The surface this antibody covers is a stretch of helix lying beside a short run of strand, with charged side chains along the first and aromatic ones on the second. It belongs to the C-terminal domain of a NikR-type nickel-binding protein from Fervidicoccus. The structures and the verdicts on binding here all come from computation, with no experiment behind them.

Target sequence: MYVAQMKWKTSEGNVAGALLIHYNHEVRGLEEKLTDTQHDFLDVIVSSLHVHLTKEECMLVVVVKGDVKRIRELVDEISKLRGIKSWQFSSVNLVT

Starting antibody Fv: VH: QVQLVQSGAEVKKPGSSVKVSCKASGGSLNKRGVSWVRQAPGQGLEWMGGISLFFDDTNYAQKFQGRVTITADESSAYMELSSLRSEDTAVYYCATGEGPLPSTYLNYWGQGTLVTVSS VL: DIQMTQSPSTLSASVGDRVTITCRASQNINNKLAWYQQKPGKAPNLLIYKASRLETGVPSRFSGSGSGTEFTLTISSLQPDDLATYYCQQYYSLSTFGQGTKVEVK

Predicted starting complex, target first:
């Protein structure tokens, strides 16, 4: 199986993928920061999906396509926000 | 908050190698990049390289390519510098940001490890 | 590697003065610029990231500006506690520090 993780090692090229963010929506200011961060990365964001999981917890799925350096920056920016419980990223190789 | 605790000071002879360790507590290195930065006495900061376990990515500054090896596991990072010379005498810092990039701005710093290279 | 040049190398100023330190990159680094303060015998402390964003706990008298190749760190009213050496860092491609600016209080 050839996995998208091989593209991470080169740090160049284009990838597509999804960033899954599990967070506590009751953390003050977190949802505003998530929205602001997405606005900074519109060049690589295709769409996003917000799901209420429980009374206190939400899941945000951010679908991305574009420059791998920009997508790695997006992951880095999201990962540092207070109130993120976990995050995961899966990518696919773009075959042309 | 992550805390970084480094191994103790070392005295080395020219031509030998040194391996400095950096233990993370209060957080995992699985999703945090680690950089190594050194500072010779009276001199400025010099970035040596960085590692990201998440991205499976290790980068080195051109000056150190071939002499430095940076490795990590979920709890610790290591920097090994080979073929030591007197100008490698410096304080060696490990440092990390909040996210997985191997080279980024650095929120948390270890206490530093003095490596002295003398005959 | 991208080179970073700071000026001045040493700066003397009085308490209350506005202090400006500049940092120039050898190529465009967008806003991937951080500033650090280092006091003698201690590890550096992050002040500013993304050229202008203040790290948590850093006094508001510190500010950063610039993008591309030219950046400034400003201390609006110098305090005795600001006696330190200041470094810029690019993190656009690999990473490189400037040579430092030592700030002395008259």
């Amino acid at each position: 199986m050839y996995v998208a993780q091989m593209k991470w090692k080169t740090s160049e090229g284009n990838v597509a993928g999804a960033l899954l963010i599990h967070y506590n929506h009751e953390v003050r200011g977190l949802e505003e920061k998530l929205t602001d961060t997405q606005h900074d990365f519109l060049d690589v964001i295709v769409s996003s999906l917000h799901v209420h999981l429980t009374k206190e917890e939400c899941m945000l799925v951010v679908v991305v396509k574009g420059d791998v350096k920009r997508i790695r920056e997006l992951v880095d920016e999201i990962s540092k926000l207070r109130g993120i419980k976990s995050w995961q990223f899966s990518s696919v190789n773009l075959v042309t | 908050q992550v805390q970084l605790v480094q191994s103790g000071a070392e005295v080395k002879k020219p031509g030998s190698s040194v391996k400095v360790s950096c233990k993370a507590s209060g957080g995992s290195l699985n999703k945090r990049g680690v950089s190594w930065v050194r500072q010779a006495p009276g001199q400025g900061l010099e970035w040596m390289g960085g590692i990201s376990l998440f991205f499976d990515d290790t980068n080195y500054a051109q000056k150190f390519q071939g002499r430095v090896t940076i490795t990590a596991d979920e709890s610790s990072a290591y920097m090994e510098l080979s073929s030591l010379r007197s100008e490698d005498t410096a304080v060696y810092y490990c440092a990390t940001g909040e996210g997985p990039l191997p080279s980024t701005y650095l929120n948390y710093w270890g206490q530093g490890t003095l490596v002295t290279v003398s005959s | 590697d991208i080179q970073m040049t700071q000026s001045p190398s040493t700066l003397s100023a009085s308490v209350g003065d506005r202090v400006t330190i500049t940092c120039r990159a050898s190529q465009n680094i967008n806003n991937k610029l951080a500033w650090y303060q280092q006091k003698p015998g201690k590890a550096p402390n992050l002040l500013i990231y993304k050229a202008s964003r203040l790290e948590t706990g850093v006094p508001s008298r510190f500010s950063g500006s610039g993008s591309g190749t030219e950046f400034t760190l400003t201390i609006s009213s110098l305090q005795p506690d600001d006696l330190a050496t200041y470094y810029c860092q690019q993190y656009y491609s690999l990473s490189t520090f400037g040579q430092g600016t030592k700030v002395e209080v008259k």

Numbering runs sequentially along each chain and follows no antibody scheme. At the outset, the heavy chain covers the target's Trp8, Arg72, Asp76, Lys80 and Trp87, while light-chain lysines pair with the target's Glu73 and Glu77. Each variant is built on and compared with the template, meaning the best design so far.

The first variant is heavy-chain p.Gly99Ser + p.Tyr105Phe, both in CDR-H3. Gly99 only grazes the target's Asp76 and Ser79, while Tyr105 lies against the target's Lys80 and hydrogen-bonds to it. The result is a large predicted loss, with no reliable bound structure. Phenylalanine cannot make that bond, and serine may strain a loop shaped by glycine, but either mutation could be responsible.

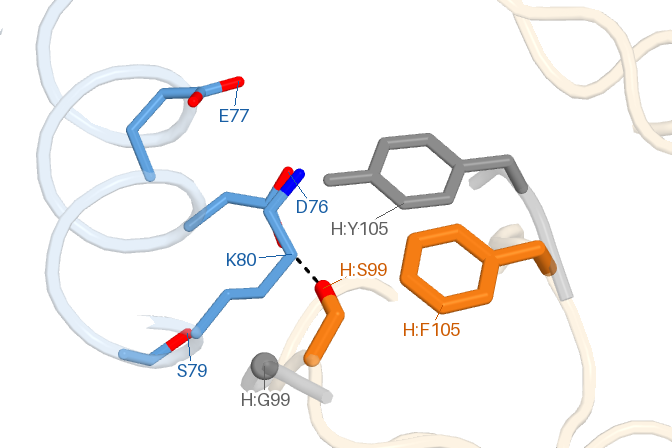
Heavy-chain p.Gly99Ser + p.Tyr105Phe near the target's Asp76, Ser79 and Lys80, with old side chains gray, new ones orange and target residues blue. Each close-up shows one of several predicted models, with close polar atoms joined by dashes; only those that persist from model to model count as bonds in the text.

Next comes heavy-chain p.Phe55Tyr + p.Leu101Phe. Phe55, in CDR-H2, rests on the target's Trp8 and Arg72. Leu101, in CDR-H3, touches the target's Arg72 and Asp76, and its backbone hydrogen-bonds to the latter. The modelled interface deteriorates sharply and no convincing arrangement emerges. Both side chains grow, so crowding is a possible cause.

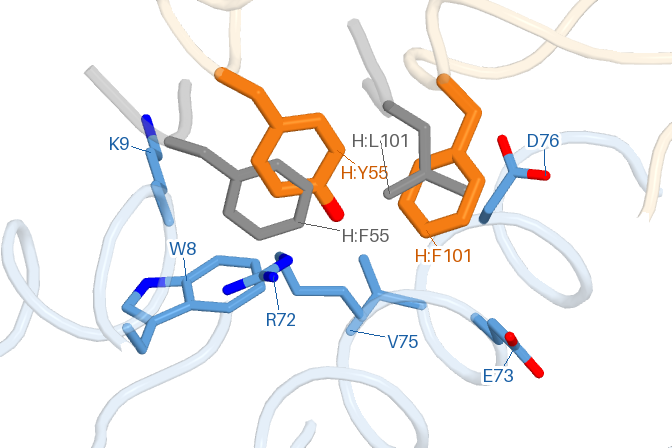
Heavy-chain p.Phe55Tyr + p.Leu101Phe beside the target's Trp8, Arg72 and Asp76.

Heavy-chain p.Phe55Trp + p.Leu101Met replaces the same two residues on either side of the target's Arg72. It scores about level with the template. Trp55 leaves the target's Trp8 for Val75 and Phe89, still touching Arg72 and adding a backbone hydrogen bond to it. Met101 keeps leucine's packing but not its hydrogen bond. Elsewhere, heavy-chain Asp56 loses a salt bridge to the target's Lys9, and light-chain Lys32 gains one to the target's Glu77. Gains and losses may cancel.

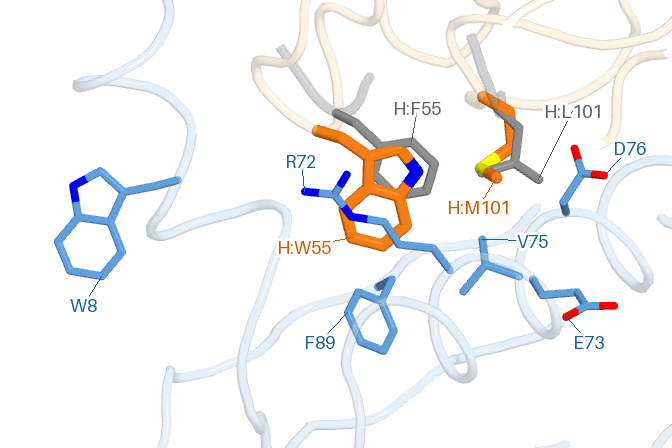
Heavy-chain p.Phe55Trp + p.Leu101Met with the target's Arg72, Val75, Asp76 and Phe89.

Heavy-chain p.Phe55Met + light-chain p.Lys50Arg alters both the ring on the target's Trp8 and Arg72 and a CDR-L2 lysine paired with the target's Glu77. The modelled interaction gets much weaker, leaving no dependable contacts to inspect. Since arginine keeps the charge, the missing ring is a tempting explanation, though an unproven one.

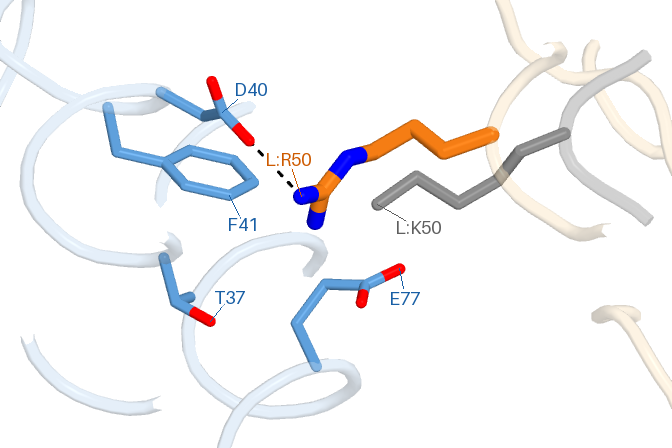
Light-chain p.Lys50Arg near the target's Asp40 and Glu77.

In heavy-chain p.Phe54Leu + p.Asp57Trp, both mutations fall in CDR-H2. Phe54 sits against the target's Trp87, and Asp57 forms a salt bridge with the target's Arg72. This pair is predicted to destabilize the complex severely, and the antibody finds no clear placement. Giving up an aromatic contact and a charge pair together may be too costly.

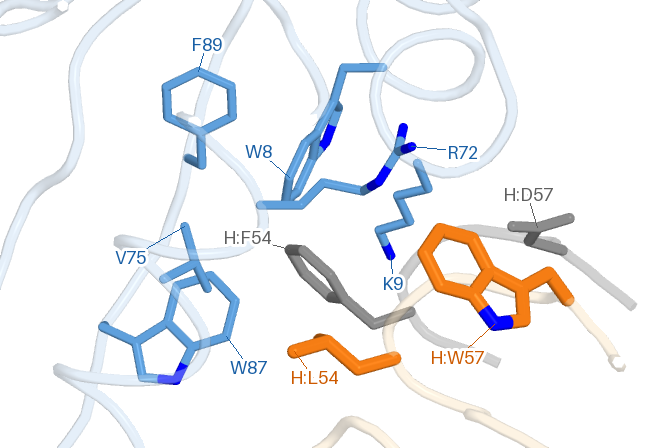
Heavy-chain p.Phe54Leu + p.Asp57Trp near the target's Arg72 and Trp87.

Heavy-chain p.Phe55Tyr, on its own, adds a hydroxyl to the ring touching the target's Trp8 and Arg72. The prediction hardly moves. Tyr55 keeps the same neighbours, although heavy-chain Leu101 loses its backbone bond to the target's Asp76. Tyrosine is therefore tolerated, which suggests the earlier collapse came from p.Leu101Phe or from the combination.

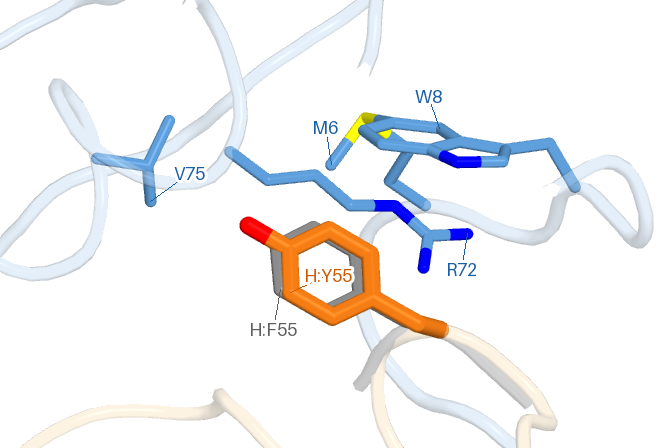
Heavy-chain p.Phe55Tyr beside the target's Trp8 and Arg72.

Back in CDR-H3, heavy-chain p.Glu98Asp + p.Leu101Tyr shortens a glutamate lying against the target's Lys80 and replaces the leucine on the target's Arg72 and Asp76. It scores far below the template, without a trustworthy bound model. A ring at heavy-chain position 101 has again accompanied a steep drop, hinting at limited room, but the aspartate may contribute too.

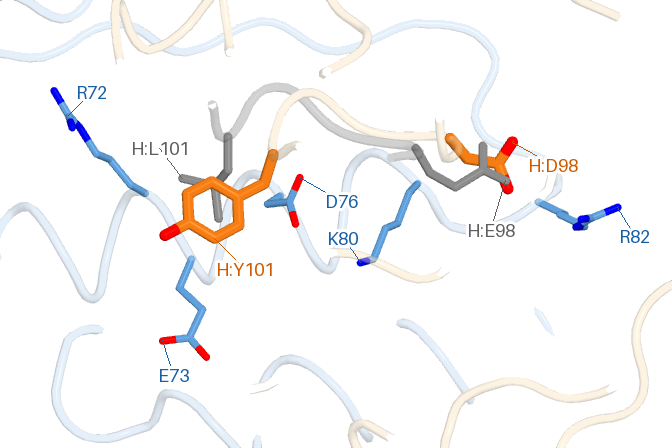
Heavy-chain p.Glu98Asp + p.Leu101Tyr near the target's Arg72, Asp76 and Lys80.

Heavy-chain p.Phe54Tyr + light-chain p.Lys32Arg changes the ring on the target's Trp87 and a CDR-L1 lysine paired with the target's Glu73. The modelled interaction gets stronger, and this variant becomes the template. Tyr54 stays on Trp87 and now hydrogen-bonds to the backbone of the target's Phe89, while Arg32 preserves the salt bridge. A hydroxyl anchoring the ring to the strand is a plausible reason, although arginine's share cannot be separated out.

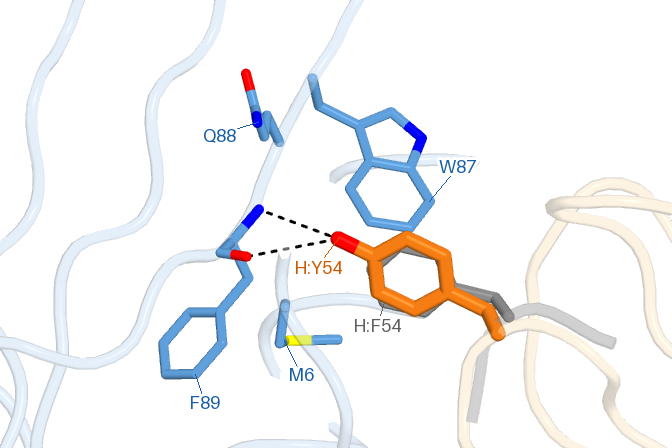
Heavy-chain p.Phe54Tyr beside the target's Trp87 and Phe89.

On this template, heavy-chain p.Phe55Trp enlarges the ring that meets the target's Trp8 and Arg72. It brings a predicted gain and is carried forward. Trp55 lies against the target's Arg72, Val75 and Phe89, so the broader indole probably buries hydrophobic surface that phenylalanine and tyrosine do not reach. Its earlier neutral showing may reflect the accompanying methionine or the different template.

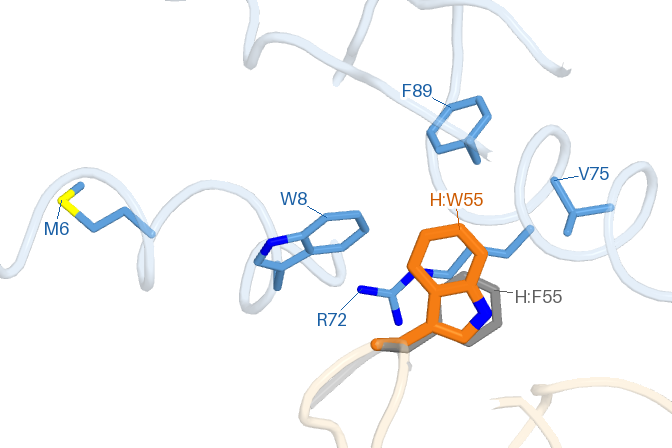
Heavy-chain p.Phe55Trp among the target's Trp8, Arg72, Val75 and Phe89.

Heavy-chain p.Tyr54Arg + light-chain p.Tyr92Phe replaces two tyrosines. The first engages the target's Trp87 and Phe89, and the second, in CDR-L3, just brushes the target's Lys69. A steep predicted loss follows, with no settled binding geometry. Suspicion falls on the heavy-chain mutation, because that tyrosine has much more contact to lose.

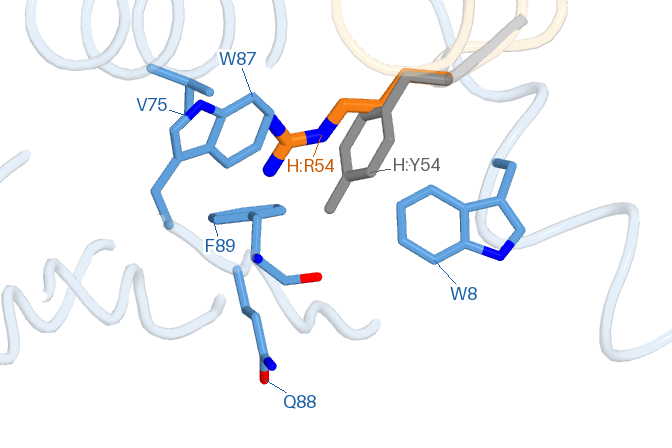
Heavy-chain p.Tyr54Arg, laid onto the template's pose, near the target's Trp87 and Phe89.

Light-chain p.Lys50Tyr removes the lysine that touches the target's Glu77 and forms a salt bridge with it. The modelled interaction is essentially unchanged, so the template stands. Tyr50 lies against the same glutamate and hydrogen-bonds to it, suggesting that a neutral donor can stand in for the charge here.

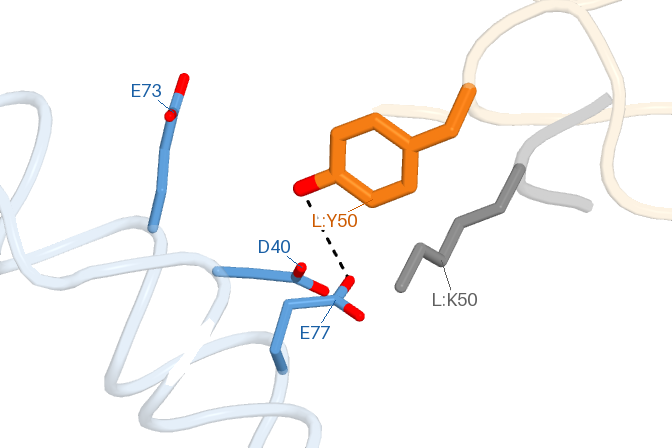
Light-chain p.Lys50Tyr with the target's Glu73 and Glu77.

Heavy-chain p.Glu98Leu + p.Tyr105Glu changes two residues that, in the current template, simply lie against the target's Lys80. The modelled interface improves, and both mutations join the template. Leu98 keeps the packing and Glu105 forms a salt bridge with Lys80. Lysine has a greasy stem and a charged tip, and this pair plausibly suits both. Meanwhile, heavy-chain Leu101 and light-chain Arg32 let go of the target's Glu73, and Arg32 escapes the like charge of the target's Arg70, which may also help.

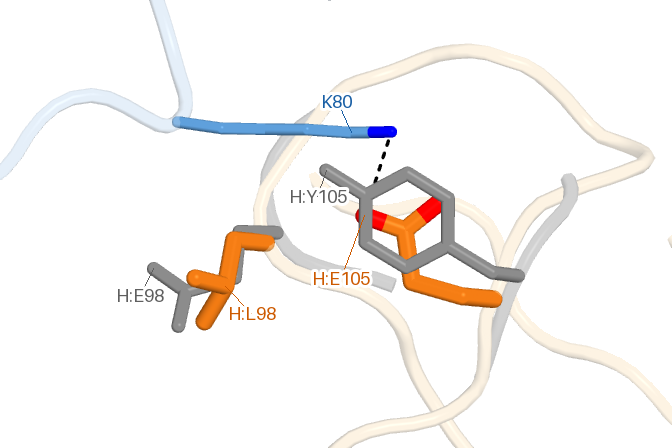
Heavy-chain p.Glu98Leu + p.Tyr105Glu around the target's Lys80.

Heavy-chain p.Tyr54Val + light-chain p.Arg32Trp replaces the tyrosine on the target's Trp87 and Phe89, along with the arginine, now paired with the target's Glu77. This variant scores below the template. Val54 still touches Trp87 but cannot bond to the strand, and Trp32 rests on the target's Glu73 with no charge to offer. Heavy-chain Leu101 also loses its bond to the target's Asp76. Light-chain Arg53 picks up Glu77, apparently without making up for the lost polar contacts.

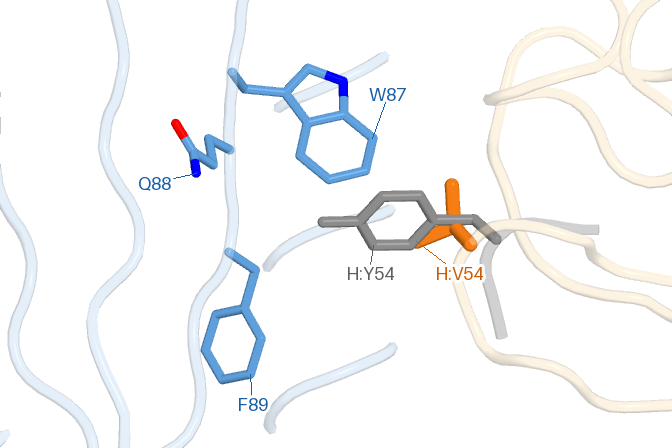
Heavy-chain p.Tyr54Val beside the target's Trp87 and Phe89.

Light-chain p.Thr56Gln lengthens a CDR-L2 residue that has no consistent contact with the target. It scores on a par with the template and is not kept. Gln56 does hydrogen-bond to the target's Arg82, but a bond at the rim, competing with water, may be worth little.

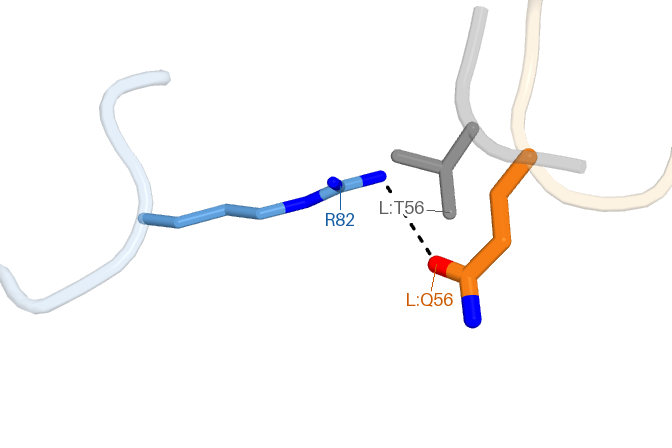
Light-chain p.Thr56Gln and the target's Arg82.

Heavy-chain p.Tyr54Arg, this time alone, replaces the ring that sits on the target's Trp87 and bonds to the backbone of its Phe89. It is predicted to destabilize the complex greatly, and no credible bound structure results. Arginine here is thus enough to do the damage, probably because a flexible, charged chain poorly replaces a ring against this aromatic strand.

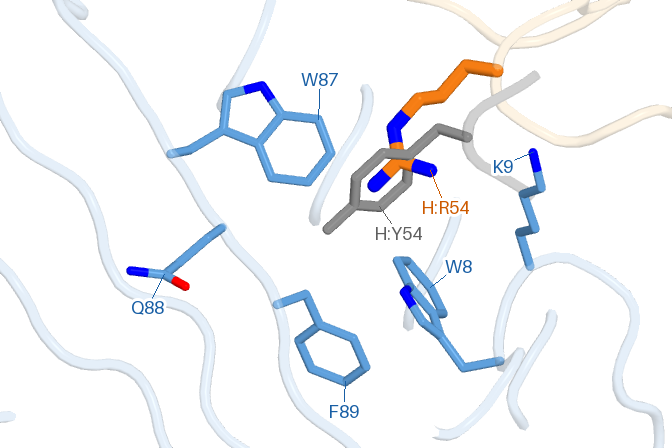
Heavy-chain p.Tyr54Arg near the target's Trp87, Gln88 and Phe89.

The best design overall carries heavy-chain p.Phe54Tyr + p.Phe55Trp + p.Glu98Leu + p.Tyr105Glu and light-chain p.Lys32Arg. It scores far above the starting antibody, though confidence in its predicted interface is only moderate.

Final antibody Fv: VH: QVQLVQSGAEVKKPGSSVKVSCKASGGSLNKRGVSWVRQAPGQGLEWMGGISLYWDDTNYAQKFQGRVTITADESSAYMELSSLRSEDTAVYYCATGLGPLPSTELNYWGQGTLVTVSS VL: DIQMTQSPSTLSASVGDRVTITCRASQNINNRLAWYQQKPGKAPNLLIYKASRLETGVPSRFSGSGSGTEFTLTISSLQPDDLATYYCQQYYSLSTFGQGTKVEVK

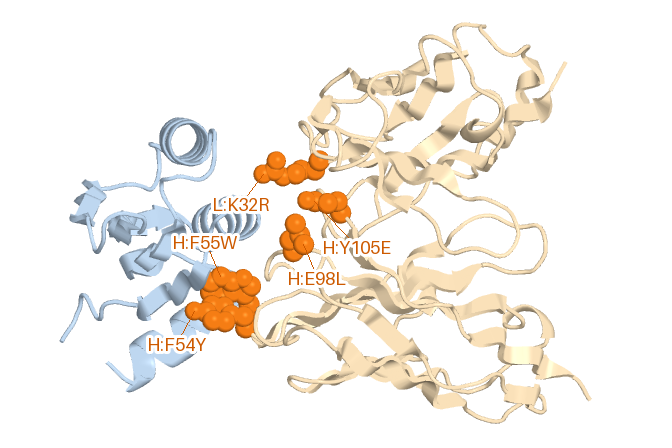
The whole final complex, with the target pale blue, the antibody pale orange and side chains that differ from the start as orange spheres.

What the predictions favor on this target begins with two aromatic rings. Heavy-chain position 54 does best as tyrosine, lying on the target's Trp87 and bonding to the backbone of Phe89. Heavy-chain position 55 does best as tryptophan, which in the final model spans the target's Trp8, Arg72, Val75 and Phe89. Heavy-chain Lys31 and Pro100, never varied, help cover the target's Trp87.

Along the helix, the predictions favor complementary charges with aliphatic packing. Heavy-chain Asp57 meets the target's Arg72, and heavy-chain Leu101 fits against the target's Arg72 and Asp76. Heavy-chain Leu98 and Glu105 surround the target's Lys80, helped by a hydrogen bond from heavy-chain Thr104. The target's Glu77 takes positive partners at light-chain positions 32 and 50, with tyrosine an acceptable substitute at 50.

The clearest thing to avoid is arginine at heavy-chain position 54. Non-aromatic residues at heavy-chain 54 or 55, and rings at heavy-chain 101, also look risky, though that evidence comes from paired mutations. An extra hydrogen bond at the rim brings no predicted benefit.